# Fitting a helical minibinder to a Microgenomates antitoxin

A tyrosine stands out on the surface of our target, an antitoxin from the Microgenomates group, offering both a ring to pack against and a hydroxyl for hydrogen bonding. Our binder is a 93-residue miniprotein with three helices. Every structure and every effect on binding that we discuss comes from computation rather than experiment.

The target: MKNQRIIRDPKIMLGKAVITGTRITVEQILRLLAQGQTVEEILHNFPYLKREDIKAAIKYAHEVITEEEVYYFDEKDFNKIRKIYS

The starting binder: GILARRARKAKKRFRITYRKLKRLMRKNGVSEEIKELAREVKKEAEKIMKTLEKVKDDDIAQIIAIVELNESIRTLIDLIIIIYKEAKKKKKQ

Computed backbone of the complex, before any changes:
């Protein structure tokens, strides 16, 4: 149940993804990497993070940027609501 | 290029999804919390879209902004699902 390293709640931070148990967003991790920081530097500056958290952030970003699924909403058949990500 | 196409696609998906959310909010009684979240997501997405125009020459900044915009779409979809579930409960009562 609490195995997820990335968590979203639409009522918290407008649904921005964060590392579980922290306020560090996936976007923040991406920005640090883009600025040239190594994984080791990020872990040094954020000692509560694990290497797997950074991996999870990258996996999440890849899933999000490649998302192209069409949502189908049928008011007469609510069972046809489909999740974009799986 | 590829990033420009993904940015255009994400912008279109946001607009289409937001229109569906607005239609659902008009047809159903939704809480002020949901209305406020929808307004805030729209404001955030508009900022992201402006950022995309400013960073056309910066591939990494574009990638990050596209991720952020697709996250905003995920939040709109979460709100749509919430509205659908509440409407389903009311119709079964």
């Amino acid at each position: 149940m609490k195995n997820q390293r990335i968590i979203r709640d639409p009522k918290i931070m407008l649904g921005k993804a964060v590392i579980t148990g922290t306020r560090i967003t996936v976007e923040q991790i991406l920005r640090l990497l883009a600025q040239g920081q190594t994984v080791e530097e990020i872990l040094h500056n954020f000692p509560y993070l694990k290497r797997e958290d950074i991996k999870a952030a990258i996996k999440y970003a890849h899933e999000v940027i490649t998302e192209e699924e069409v949502y189908y909403f049928d008011e007469k058949d609510f069972n046809k609501i489909r999740k974009i990500y799986s | 290029g590829i990033l420009a196409r993904r940015a255009r696609k994400a912008k279109k998906r946001f607009r289409i999804t937001y229109r569906k959310l607005k239609r659902l909010m008009r047809k159903n009684g939704v809480s002020e919390e949901i209305k406020e979240l929808a307004r805030e997501v729209k404001k955030e997405a508009e900022k992201i879209m402006k950022t995309l125009e400013k960073v056309k020459d910066d591939d990494i900044a574009q990638i990050i902004a596209i991720v952020e915009l697709n996250e905003s779409i995920r939040t709109l979809i979460d709100l749509i699902i919430i509205i659908y579930k509440e409407a389903k409960k009311k119709k079964k009562q």

That tyrosine is the target's Y60. Binder helix 3 runs across it, helix 2 meets the target loop around L14, and helix 1 reaches target I65. Each round makes substitutions in the parent, meaning the best binder so far.

## Round 1: E71D

We begin with E71D, and predicted affinity rises. The glutamate in helix 3 hydrogen-bonds to target Y60 and the A17 backbone, but lies near the target's acidic E27. The shorter aspartate keeps both bonds, rests against target K16 and no longer crowds E27, which probably eases repulsion. This becomes the parent.

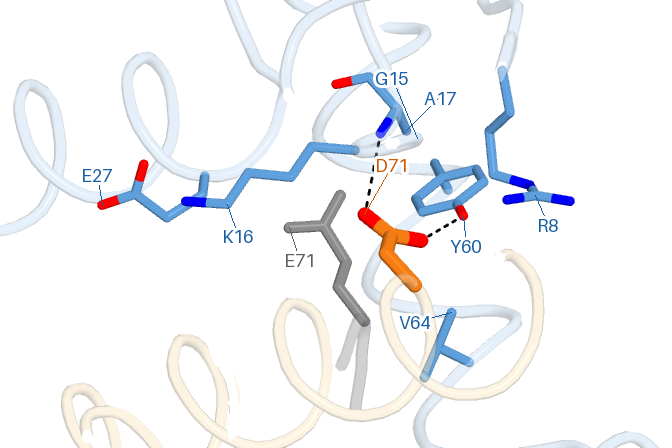
E71D among target K16, A17, E27 and Y60, with the old side chain gray, the new one orange and target residues blue. Each close-up shows one of several predicted models, with close polar atoms joined by dashes; the text follows the consensus of the predictions, so the two can differ.

## Round 2: K20L/I64Y/E68D

K20L/I64Y/E68D ranks far lower and is dropped. In the parent, binder K20 and E68 form salt bridges with target E75 and K16, while I64 lies against target L30. The variant cannot be placed reliably on the target, so we have no new contacts to explain the loss.

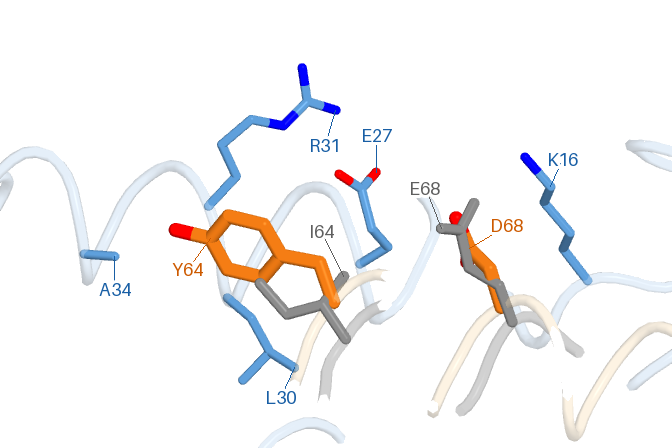
I64Y and E68D with target K16, E27, L30 and R31.

## Round 3: E44D/K88L

With E44D/K88L, predicted binding is unchanged, and the parent stays. Aspartate in helix 2 preserves the salt bridge to target K16 and the contact with L14, though it packs less against the lysine. Binder K88 only grazes target I84, so leucine has little to lose.

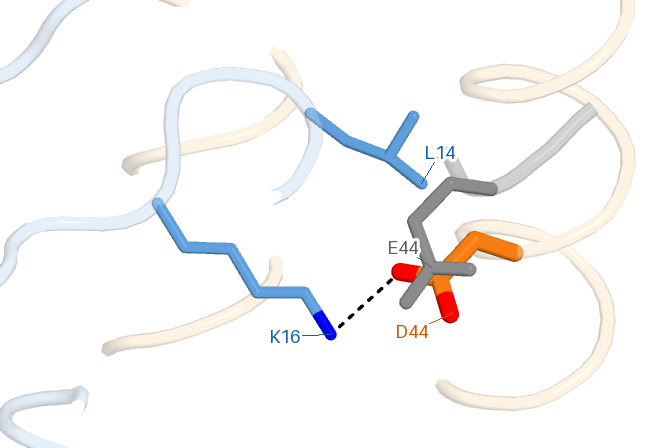
E44D beside target L14 and K16.

## Round 4: D59P

D59P is predicted to be neutral and is not kept. Neither residue at this helix 3 position makes lasting contact with the target. Elsewhere, binder R74 loses its hydrogen bond to target Y60 without apparent cost.

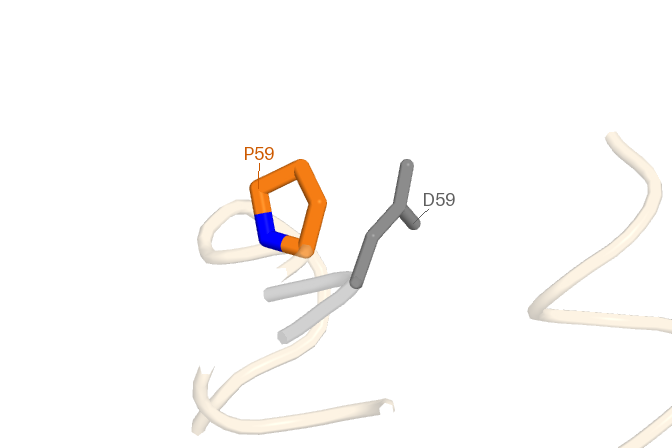
D59P, with no target residue near enough to draw.

## Round 5: R6Q/K9I/D78G

R6Q/K9I/D78G gives a far poorer predicted binder, which is discarded. Glutamine loses R6's hydrogen bond to the target's I65 backbone. Isoleucine trades a salt bridge with target E68 for contact with V70. Glycine removes both the salt bridge to target R8 and the packing against P10. Losing these polar partnerships plausibly explains the drop, but we cannot apportion blame.

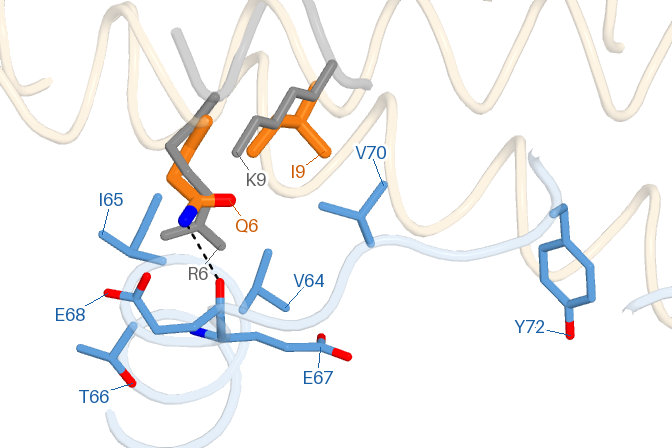
R6Q and K9I near target I65, E67, E68 and V70.

## Round 6: I66L

I66L leaves predicted binding unchanged, so the parent stands. Both isomers reach from helix 3 to target I65, suggesting that this hydrophobic contact tolerates a change in branching.

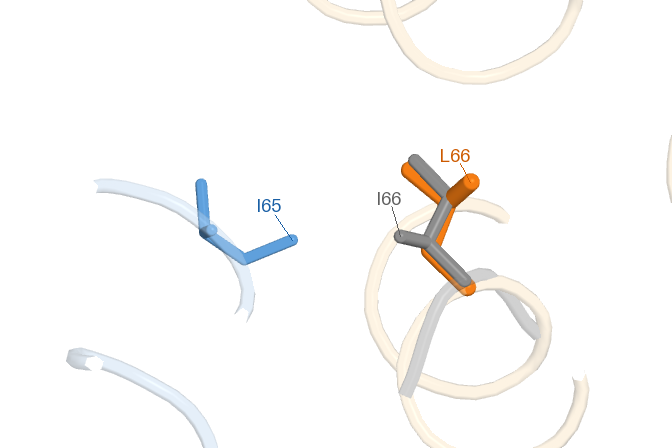
I66L against target I65.

## Round 7: K9R/I16W/L37H/V41I

With K9R/I16W/L37H/V41I, predicted affinity falls, and the set is dropped. Arginine retains the salt bridge to target E68, tryptophan gains contacts around target F73 and F78, and histidine bonds to the target's P10 backbone. Position 41 loses its faint touch on target L14, and binder E33 loses its salt bridge to target K11. Given the gains, the contacts do not readily explain the result.

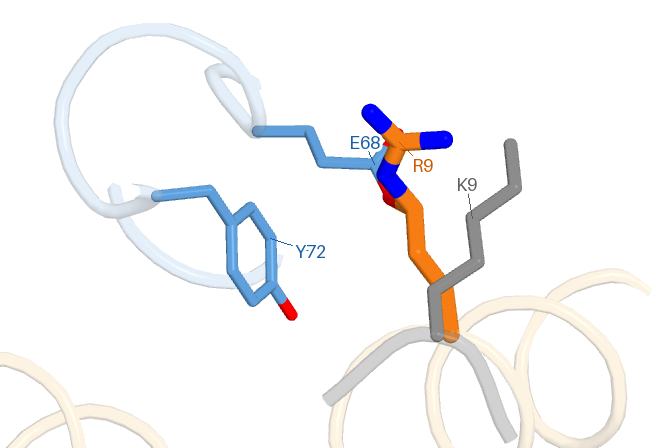
K9R with target E68 and Y72.

## Round 8: R6K/I60A

R6K/I60A ranks higher and becomes the parent. Lysine in helix 1 keeps the hydrogen bond to the target's I65 backbone and now leans on I65 instead of target E68. Alanine, like the isoleucine before it, only brushes target A34, while binder I64 regains contact with target R31. A closer fit may be responsible, though neither substitution is tested alone.

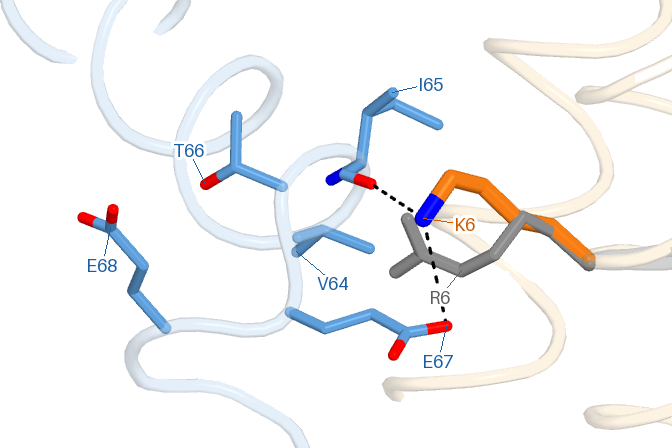
R6K along target residues V64 to E68.

## Round 9: R13K/I64V/N70H

R13K/I64V/N70H is predicted to be deleterious and is set aside. Lysine gives up arginine's contact with target Y71. The smaller valine still reaches target L30 and R31 but not E27, and histidine keeps asparagine's contact with target V64. Thinner packing is one possible cause.

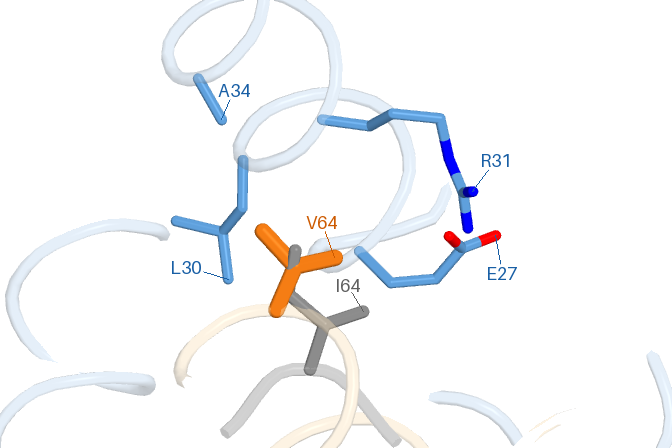
I64V facing target E27, L30, R31 and A34.

## Round 10: K20R/E44L

K20R/E44L ranks level with the parent, which stays. Arginine remains against target F78 and adds a salt bridge to E75. Leucine covers target L14 and K16 but cannot pair with the lysine's charge. Either the changes offset each other or neither bridge matters much.

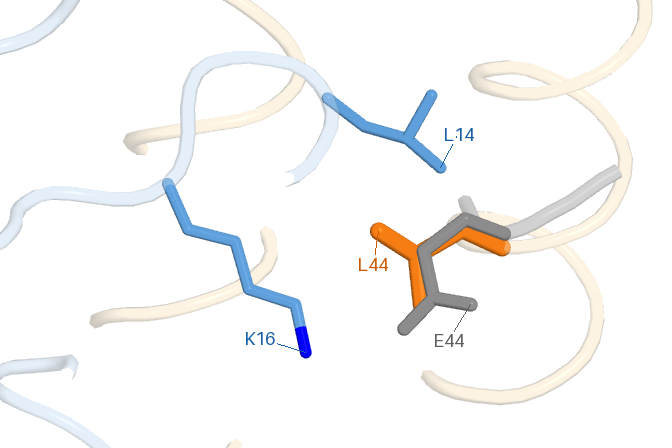
E44L next to target L14 and K16.

## Round 11: N70I/Y84F

For N70I/Y84F, predicted binding is unchanged, and neither is retained. Isoleucine holds target V64 and adds Y71, while phenylalanine holds target I81, R82 and Y85 and adds F78. The polar groups at these helix 3 positions appear dispensable.

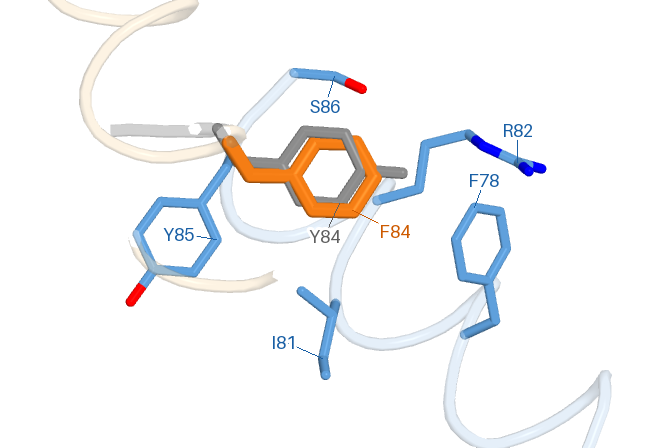
Y84F among target F78, I81, R82 and Y85.

## Round 12: E44P/E68V/N70D/K85R

E44P/E68V/N70D/K85R reduces predicted binding, so we keep the parent. Replacing binder E44 and E68 removes both salt bridges to target K16, and proline also abandons target L14 and may distort helix 2. Aspartate still meets target V64, whereas arginine loses lysine's contact with target Y85. Leaving K16 without those acids is a plausible contributor.

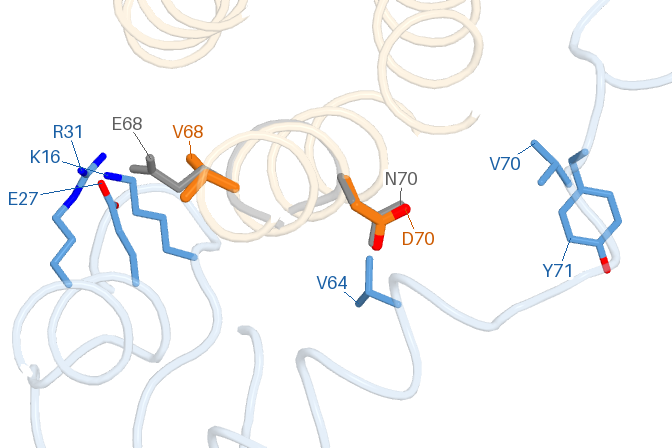
E68V and N70D with target K16, E27, V64 and Y71.

## Round 13: D59P

D59P, tried on the current parent, is again predicted to be neutral and is not adopted. The position stays clear of the target, and no contacts change elsewhere.

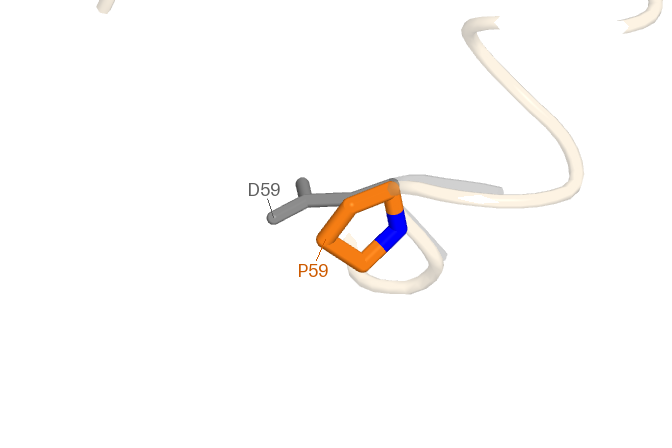
D59P, with no target residue within drawing range.

## Round 14: I64V/Y84H/K90R

I64V/Y84H/K90R ranks lower and goes no further. Valine keeps the contacts with target E27, L30 and R31, and position 90 stays off the interface. Histidine meets target F78 in place of I81, R82 and Y85, and the binder shifts. The smaller, more polar ring may be responsible, although I64V has now appeared in two losing sets.

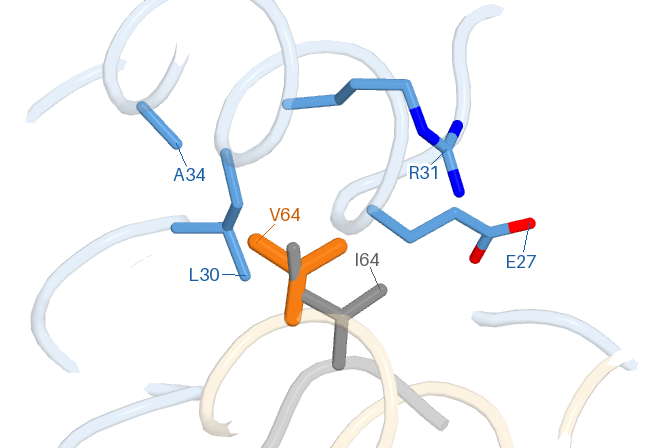
I64V near target E27, L30, R31 and A34.

## Round 15: R13L/E33T/L37V

R13L/E33T/L37V yields a poorer predicted binder, leaving the parent in place. Leucine maintains the contact with target Y71, and threonine loses only a glancing one with K11. Valine, however, scarcely reaches target P10, where L37 covers both P10 and L14. Helix 2 may be losing its hold on the loop.

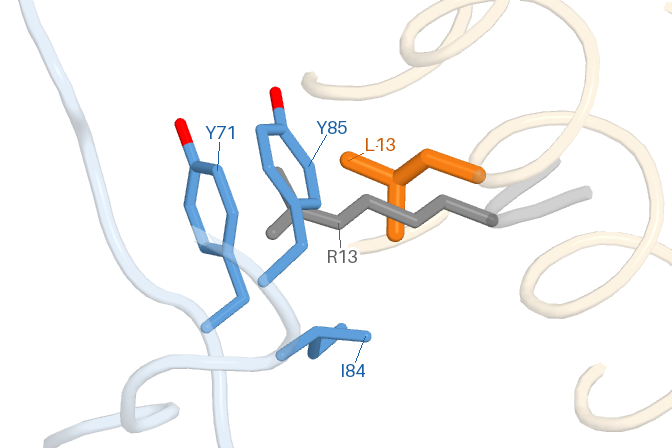
R13L with target Y71, I84 and Y85.

## Round 16: I2Y/D59P/I77L/I81N

With I2Y/D59P/I77L/I81N, predicted binding is improved, and all four carry forward. Position 2, previously unengaged, now hydrogen-bonds to the target's I65 backbone. Position 77 moves from target F73 to I81 and Y85, while asparagine leaves target I81 and only skims F78 and R82. The binder shifts, with L3 meeting target I65 and K6 bonding to the target's E67 backbone. Proline, twice neutral alone, probably contributes little; the others cannot be separated.

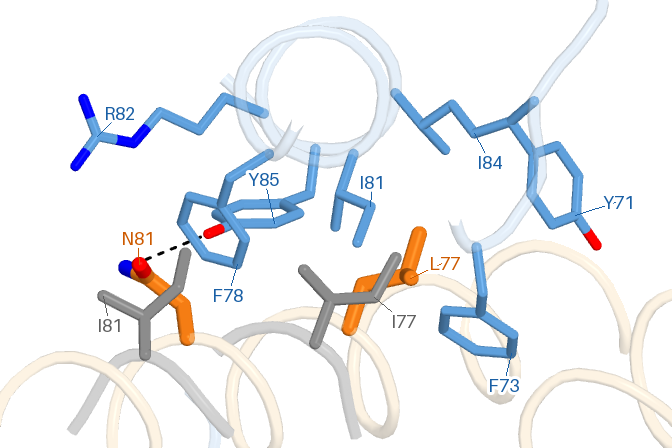
I77L and I81N amid target F73, F78, I81, R82 and Y85.

## Round 17: G1S/A61G/R74M

G1S/A61G/R74M is predicted to be beneficial and is kept. Binder positions 1 and 61 have no lasting target contact before or after. Methionine stays against target R8 but gives up arginine's contact with Y85 and hydrogen bond to Y60. Removing a positive charge beside R8 may outweigh those losses, though R74M is never tested alone.

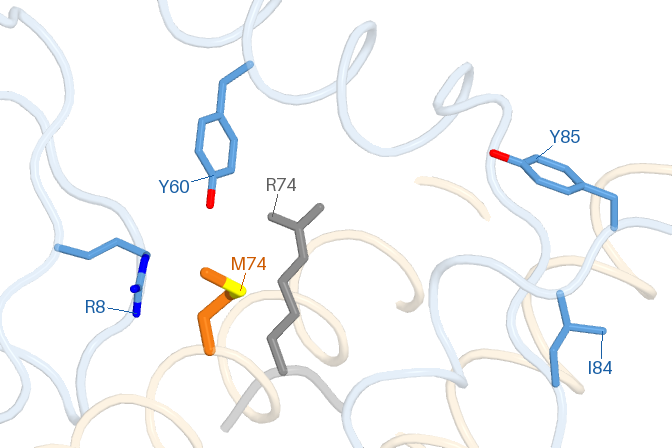
R74M with target R8, Y60, I84 and Y85.

## What this target wants

The best design comes from round 17. It carries G1S/I2Y/R6K/D59P/I60A/A61G/E71D/R74M/I77L/I81N and ranks far higher than the start.

Its sequence: SYLARKARKAKKRFRITYRKLKRLMRKNGVSEEIKELAREVKKEAEKIMKTLEKVKDDPAGQIIAIVELNDSIMTLLDLINIIYKEAKKKKKQ

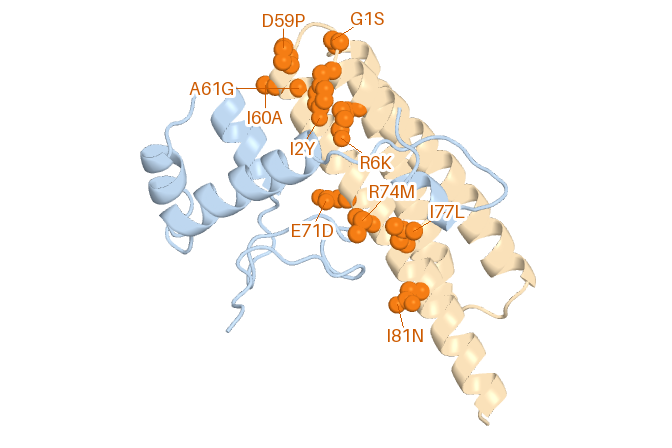
The final complex, with the target pale blue, the binder pale orange and side chains that differ from the start as orange spheres.

The predictions favor a short acid at binder position 71, bonding to target Y60 and the A17 backbone while staying clear of E27. That is the only gain traced to a single substitution. Around it, the preferred design pairs D78 with target R8, and E44 and E68 with target K16, and sets an uncharged methionine at 74 beside R8.

Hydrophobic packing supports this polar center. Binder I63, I64, I66 and V67 cover the target helices around L30, V64 and I65, and binder L37 covers target P10 and L14. From helix 1, Y2 and K6 donate hydrogen bonds to the target backbone at I65 and E67.

The cautions are less certain because they come from combined substitutions. The predictions disfavor stripping target R8 or K16 of acidic partners, shrinking binder L37, replacing I64 with valine or tyrosine, and putting proline at 44. Extra contacts alone do not guarantee higher predicted affinity.